The starting design is an 89-residue minibinder that lays its first and third helices against a largely helical site on its target, an IS3/IS911 family transposase protein from Treponema.

Target sequence: MGRKRKDFSDKFKLEVAKEALKKRAKEAEVAAKYSIAPSTLSEWMEQFLEGKLETDEQKALREENERLRAKQDEMLASLGKKQLEVDLLKKKLHLD

Starting binder: SSKRKVKKSLVELLKNLLEVISEGEEDDDDEKTVKKKMKNVIRKVFKKYPPSPKDRRIILNQVRIRLGDDSKAVEEVLDEFEEELKKEQ

Folding the sequences together gives this model.
């Protein structure tokens, strides 16, 4: 009863899940290699595929990309608004 | 829904690209063969689940983040695929 089970880092789970996906016919060997239950390995593989399993670095990159995209969308919307204003002025001044 | 299609696309890409990586290592495939297989996987998935330009960028960025450390070929294929899309529209 002493130690229930080890806490596995997200990086470890991610690497083991990827190994199992690369070696699907040998999934049971992967589970045995790392002394984890087959059901636990299956759970990690599903989590990886669903995007629920990330390293801290991967999460930071995803969040930064989302932030940069939001800024780009904001800038494009501002440019679109200015372009409409220019088009309206050109129409009033017959500069088509 | 758009989110559901993005999830399905990503799952299918991750599974199939990891398989291509594994087969290339086992069979000692040359880089051009591996890249061709990876491009075909991406094209097939996007034909099955056509993404918006926004969703395509999200999907490919996620593939880059999750698989870039496993294969340099993935990053190179993603760069080449983006370049091909610019030529096409």
């Amino acid at each position: 009863m002493g130690r229930k089970r080890k806490d596995f880092s997200d990086k470890f789970k991610l690497e083991v899940a990827k190994e199992a996906l690369k070696k699907r016919a040998k999934e049971a060997e992967v589970a045995a290699k790392y002394s984890i239950a087959p059901s636990t390995l299956s759970e990690w593989m599903e989590q990886f595929l669903e995007g629920k399993l990330e390293t801290d670095e991967q999460k930071a990159l995803r969040e930064e990309n989302e932030r940069l995209r939001a800024k780009q969308d904001e800038m494009l919307a501002s440019l679109g608004k200015k372009q409409l204003e220019v088009d309206l002025l050109k129409k009033k001044l017959h500069l088509d | 829904s758009s989110k559901r299609k993005v999830k399905k696309s990503l799952v299918e890409l991750l599974k199939n690209l990891l398989e291509v990586i594994s087969e290339g290592e086992e069979d000692d495939d040359d880089e051009k063969t591996v890249k061709k297989k990876m491009k075909n996987v991406i094209r097939k998935v996007f034909k099955k689940y056509p993404p918006s330009p926004k969703d395509r960028r999200i999907i490919l960025n996620q593939v880059r983040i999750r698989l870039g450390d496993d294969s340099k070929a993935v990053e190179e294929v993603l760069d080449e695929f983006e370049e091909e899309l610019k030529k096409e529209q």

All structures and outcomes here are computed, and none is confirmed by experiment.

On binder helix 1, Val11, Leu14 and Lys15 gather around target Leu49, while Leu18 rests against target Leu21, Lys22 and Phe48. On helix 3, Ile65 lies against target Gln58, Leu61 and Arg62, and Asp70 pairs with target Lys18 and Lys22. Each step swaps binder residues in the baseline, the best design so far.

The variant with Ile21 to Glu and Arg66 to Ser is predicted to bind far worse than the baseline. Ile21 grazes target Lys22, and Arg66 leans on target Phe48 and hydrogen-bonds to its backbone. The variant cannot be placed reliably, so neither swap can be singled out, and both are dropped.

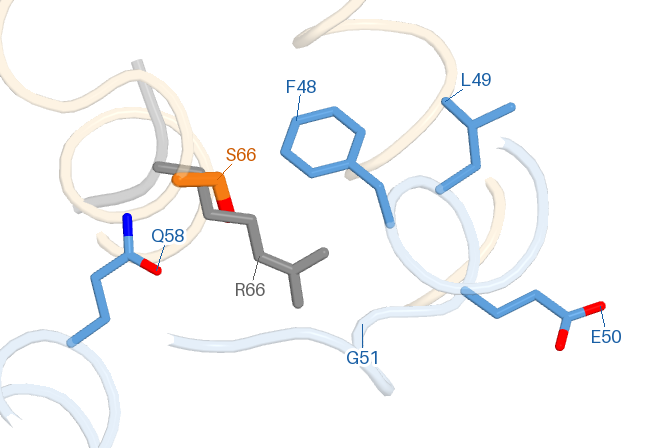
Arg66 to Ser, overlaid on the baseline pose near target Phe48 and Leu49, with the old side chain gray, the new one orange and target residues blue. Here and below, any dashes link polar atoms that lie close in one sampled model; the description keeps to bonds found in a majority of the models.

Changing Asp70 to Glu seems to do little to predicted binding. The longer acid keeps the salt bridges to target Lys18 and Lys22 and remains near target Glu15, suggesting that either length supplies the charge. Asp70 stays.

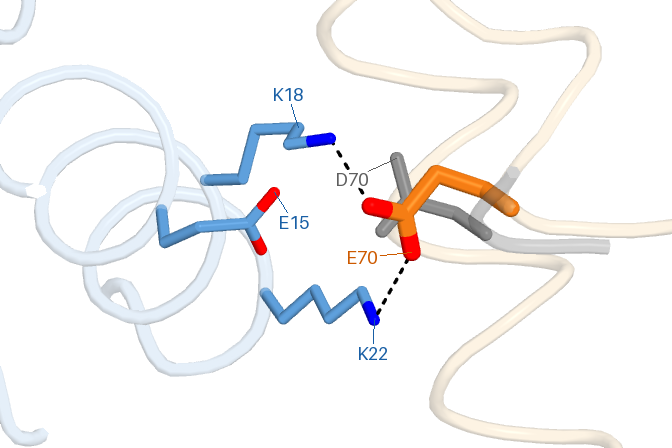
Asp70 to Glu beside target Glu15, Lys18 and Lys22.

With Ile65 to Leu and Leu67 to Glu, the binder is expected to bind far worse. No dependable pose emerges. Altered branching may spoil the fit of position 65 against target Leu61, or an acid may suit poorly where Leu67 skims target Lys18 and Phe48. The baseline stands.

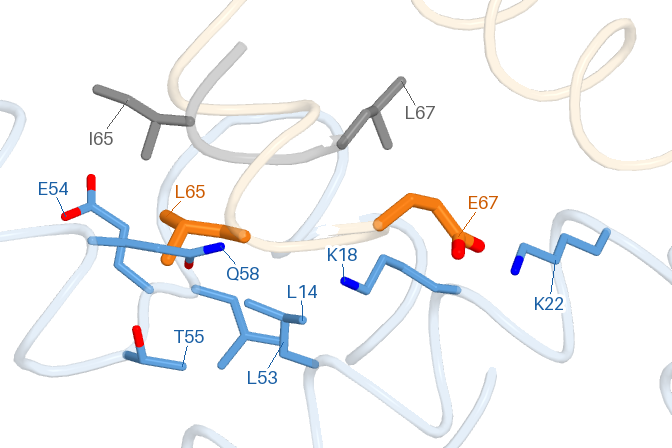
Ile65 to Leu and Leu67 to Glu, overlaid on the baseline pose near target Lys18, Glu54 and Gln58.

After Ile21 to Ala and Leu67 to Gln, modelled binding deteriorates, and the pair is discarded. The variant's placement is again uncertain. Both original side chains only brush the target, so their hydrophobic bulk may instead support the binder's own helices.

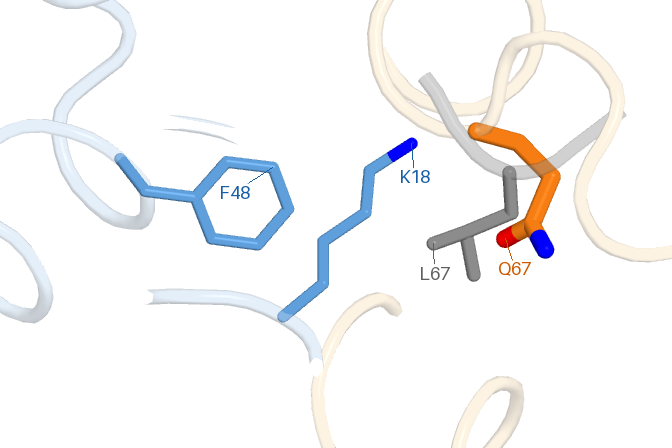
Leu67 to Gln near target Lys18 and Phe48.

Swapping Gln62 to Asp and Arg66 to Tyr enhances predicted affinity, and both enter the baseline. Asp62 turns a marginal contact with target Arg62 into a salt bridge. Tyr66 gives up arginine's hydrogen bond to the target Phe48 backbone, but lies against target Phe48, Gly51 and Glu54. It also hydrogen-bonds to target Glu54 and Arg62 and, through its backbone, to target Lys18. Either swap could account for the gain.

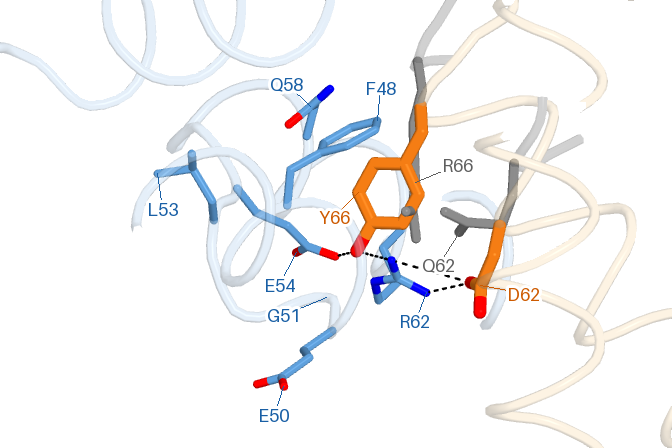
Arg66 to Tyr and Gln62 to Asp among target Phe48, Glu54 and Arg62.

Computed affinity after Ser22 to Gly is improved, and the swap is kept. Serine hydrogen-bonds to the backbone of target Lys22, which glycine hardly reaches. However, binder Ile21 and Asp70 now pack against that lysine, and binder Glu26 pairs with target Lys26. Removing the side chain may let its neighbours settle closer.

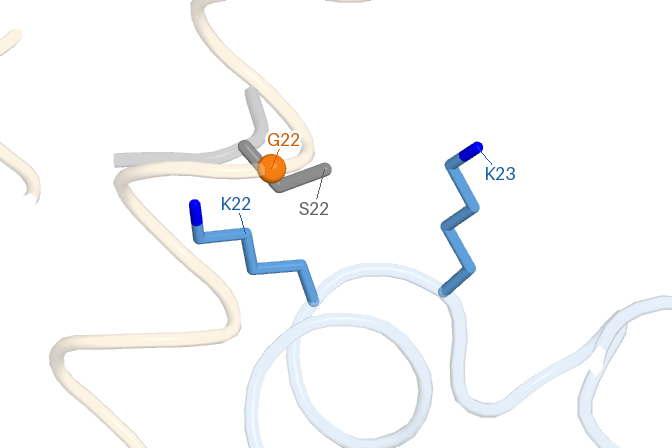
Ser22 to Gly beside target Lys22 and Lys23.

The variant with Val11 to Lys and Tyr66 to Arg is predicted to roughly match the baseline, and is not adopted. Lys11 stays against target Leu49 and adds salt bridges to target Glu46 and Glu50. Arg66 loses the tyrosine's contacts, making only a hydrogen bond to the target Phe48 backbone. A gain and a loss may cancel.

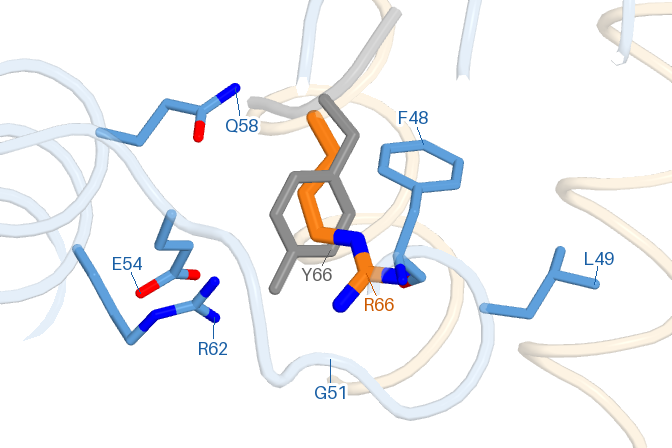
Tyr66 to Arg near target Phe48, Glu54 and Arg62.

Changing Lys15 to Arg and Glu19 to Lys seems to make little difference to modelled binding, so neither is retained. Arginine rests on target Leu49 as lysine does, and position 19 stays at the fringe, near target Leu21, with either charge.

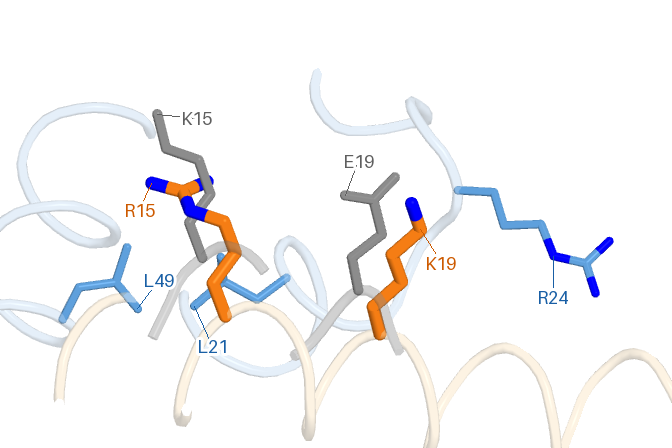
Lys15 to Arg and Glu19 to Lys near target Leu21, Arg24 and Leu49.

With Val11 to Lys and Arg57 to Gln, the binder is expected to bind better, and this becomes the baseline. Lys11 preserves the contact with target Leu49 and adds a salt bridge to target Glu46. Gln57 makes no lasting contact but removes a positive charge beside target Arg69, against which binder Ile58 now rests. Added attraction and relieved repulsion may both contribute.

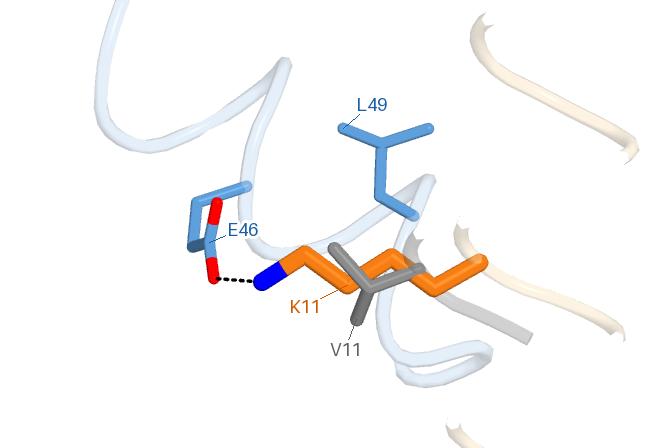
Val11 to Lys beside target Glu46 and Leu49.

After Glu26 to Met and Leu67 to Phe, predicted binding deteriorates, and the baseline holds. Methionine forfeits the salt bridge to target Lys26, while phenylalanine only grazes target Lys18. Binder Leu14 also loses target Leu49, and Tyr66 loses target Gln58 and Arg62. This step does not separate lost charge from added bulk.

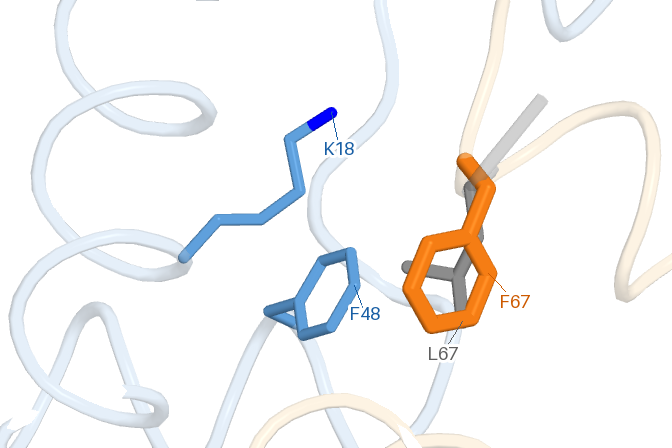
Leu67 to Phe near target Lys18 and Phe48.

Swapping Pro50 to Arg is about neutral for predicted affinity. Neither residue makes sustained contact with the target from this loop, which probably explains the indifference. Proline remains.

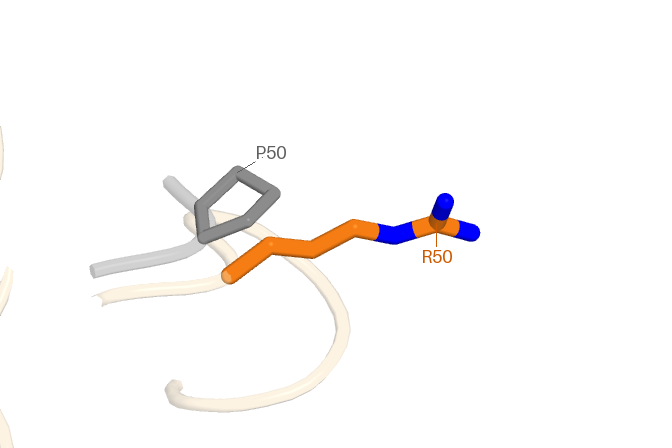
Pro50 to Arg, with no target residue close enough to draw.

Computed affinity after Lys15 to Arg and Lys39 to Arg is essentially unchanged, and both lysines stay. Position 15 still lies on target Leu49 with a positive charge near target Arg24. Position 39, on helix 2, engages the target in neither form.

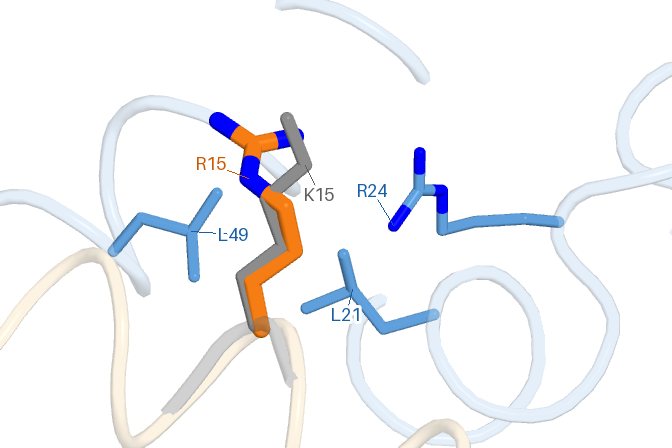
Lys15 to Arg near target Leu21, Arg24 and Leu49.

The Leu18 to Ala variant is predicted to bind about as well as the baseline. Leucine spans target Lys18, Leu21, Lys22 and Phe48, of which alanine reaches only Leu21. The contacts do not explain why this costs so little. Leucine is retained.

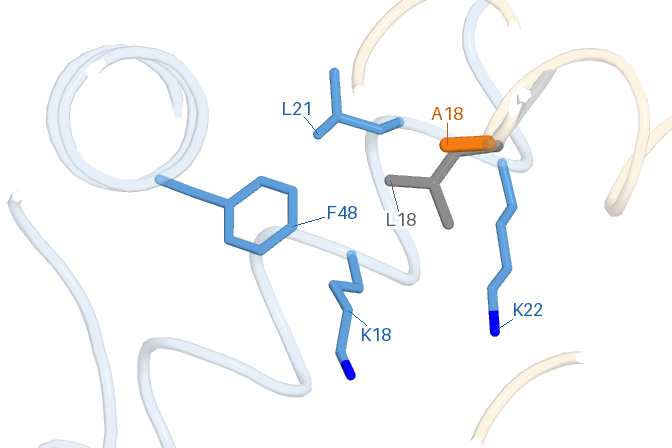
Leu18 to Ala facing target Lys18, Leu21, Lys22 and Phe48.

Changing Leu18 to Glu and Asp70 to Ser seems to hurt predicted binding greatly, and both are rejected. Glu18 loses target Phe48 and sets a charge against target Leu21. Ser70 trades the salt bridges to target Lys18 and Lys22 for a hydrogen bond to the former. The cost could come from burying one acid, losing the other, or both.

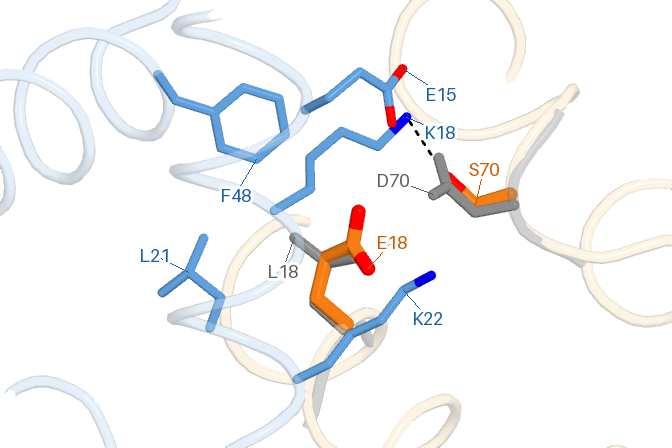
Leu18 to Glu and Asp70 to Ser among target Lys18, Leu21, Lys22 and Phe48.

With Lys11 to Ser and Ile21 to Ala, the binder is expected to bind far worse, so the baseline stands. There is no trustworthy pose to inspect. The shorter side chains plausibly give up the hold of Lys11 on target Glu46 and Leu49, and of Ile21 on target Lys22.

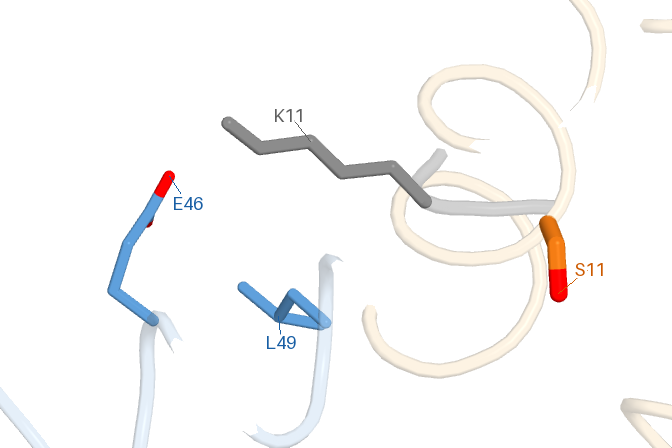
Lys11 to Ser, overlaid on the baseline pose near target Glu46 and Leu49.

After Lys11 to Tyr and Leu18 to Ile, modelled binding remains comparable, and neither is carried forward. Tyr11 replaces the salt bridge to target Glu46 with a hydrogen bond and spreads over target Glu46, Leu49 and Glu50, perhaps offsetting the lost charge. Ile18 loses target Phe48, which binder Leu67 picks up.

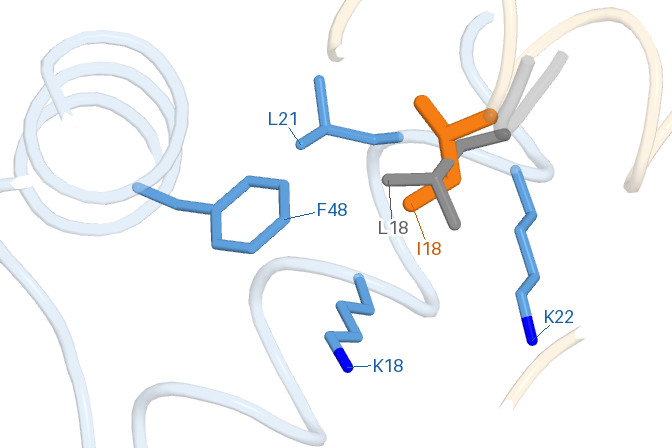
Leu18 to Ile facing target Lys18, Leu21, Lys22 and Phe48.

Swapping Lys15 to Glu and Lys54 to His is roughly neutral for predicted affinity, leaving the baseline in place. Glu15 turns a like-charge approach to target Arg24 into a salt bridge, while His54 loses the bridge to target Asp73. The effects may balance.

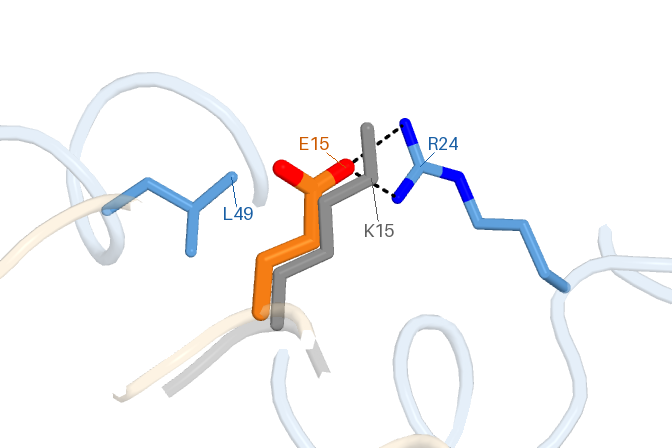
Lys15 to Glu beside target Arg24 and Leu49.

Computed affinity after Lys15 to Arg and Lys32 to Ala is about the same, and the pair is set aside. Arg15 keeps lysine's contact with target Leu49 and its proximity to target Arg24. Position 32 lacks a stable target contact before and after.

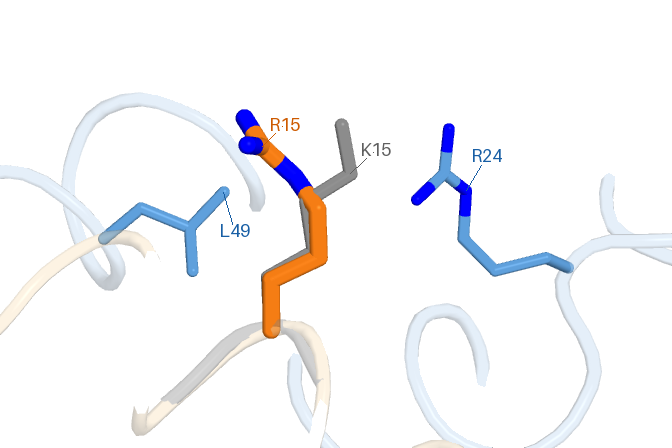
Lys15 to Arg beside target Arg24 and Leu49.

The best design overall carries Val11 to Lys, Ser22 to Gly, Arg57 to Gln, Gln62 to Asp and Arg66 to Tyr. It is predicted to bind far better than the start, with a confidently modelled interface.

Final binder: SSKRKVKKSLKELLKNLLEVIGEGEEDDDDEKTVKKKMKNVIRKVFKKYPPSPKDRQIILNDVRIYLGDDSKAVEEVLDEFEEELKKEQ

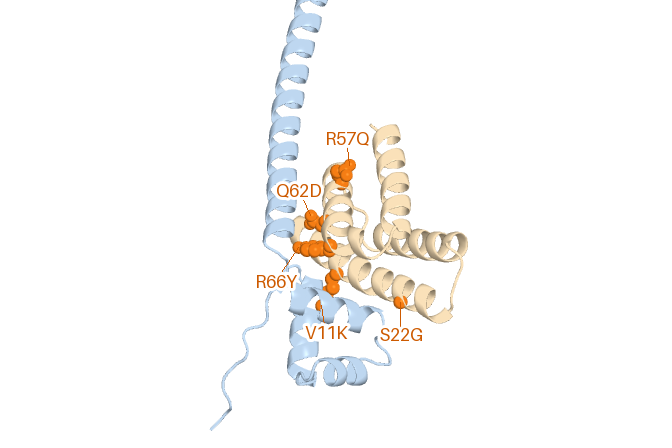
The whole final complex, with the target pale blue, the binder pale orange and side chains that differ from the start as orange spheres.

On binder helix 1, the predictions favor covering target Phe48 and Leu49 with Leu14 and its neighbours. A long side chain at position 11, such as lysine, can lie on target Leu49 while reaching target Glu46. Glycine is preferred to serine at binder position 22, the only gain traced to a single swap, alongside hydrophobic Ile21 and an acid at 26 facing target Lys26. Binder position 18 accepts leucine, isoleucine or alanine, and position 15 accepts long side chains of either charge.

On helix 3, they favor Ile65 against target Leu61 and a tyrosine at 66 that both packs and hydrogen-bonds between target Phe48, Glu54 and Arg62. The favored charges complement the target: an acid at binder position 62 for target Arg62, another at 70 for target Lys18 and Lys22, Lys54 for target Asp73, and a neutral residue at 57 near target Arg69. The predictions argue against shrinking or charging binder Ile21, replacing Leu67 with a polar or bulkier residue, and combining an acid at 18 with loss of the acid at 70, although each of these cautions rests on paired swaps.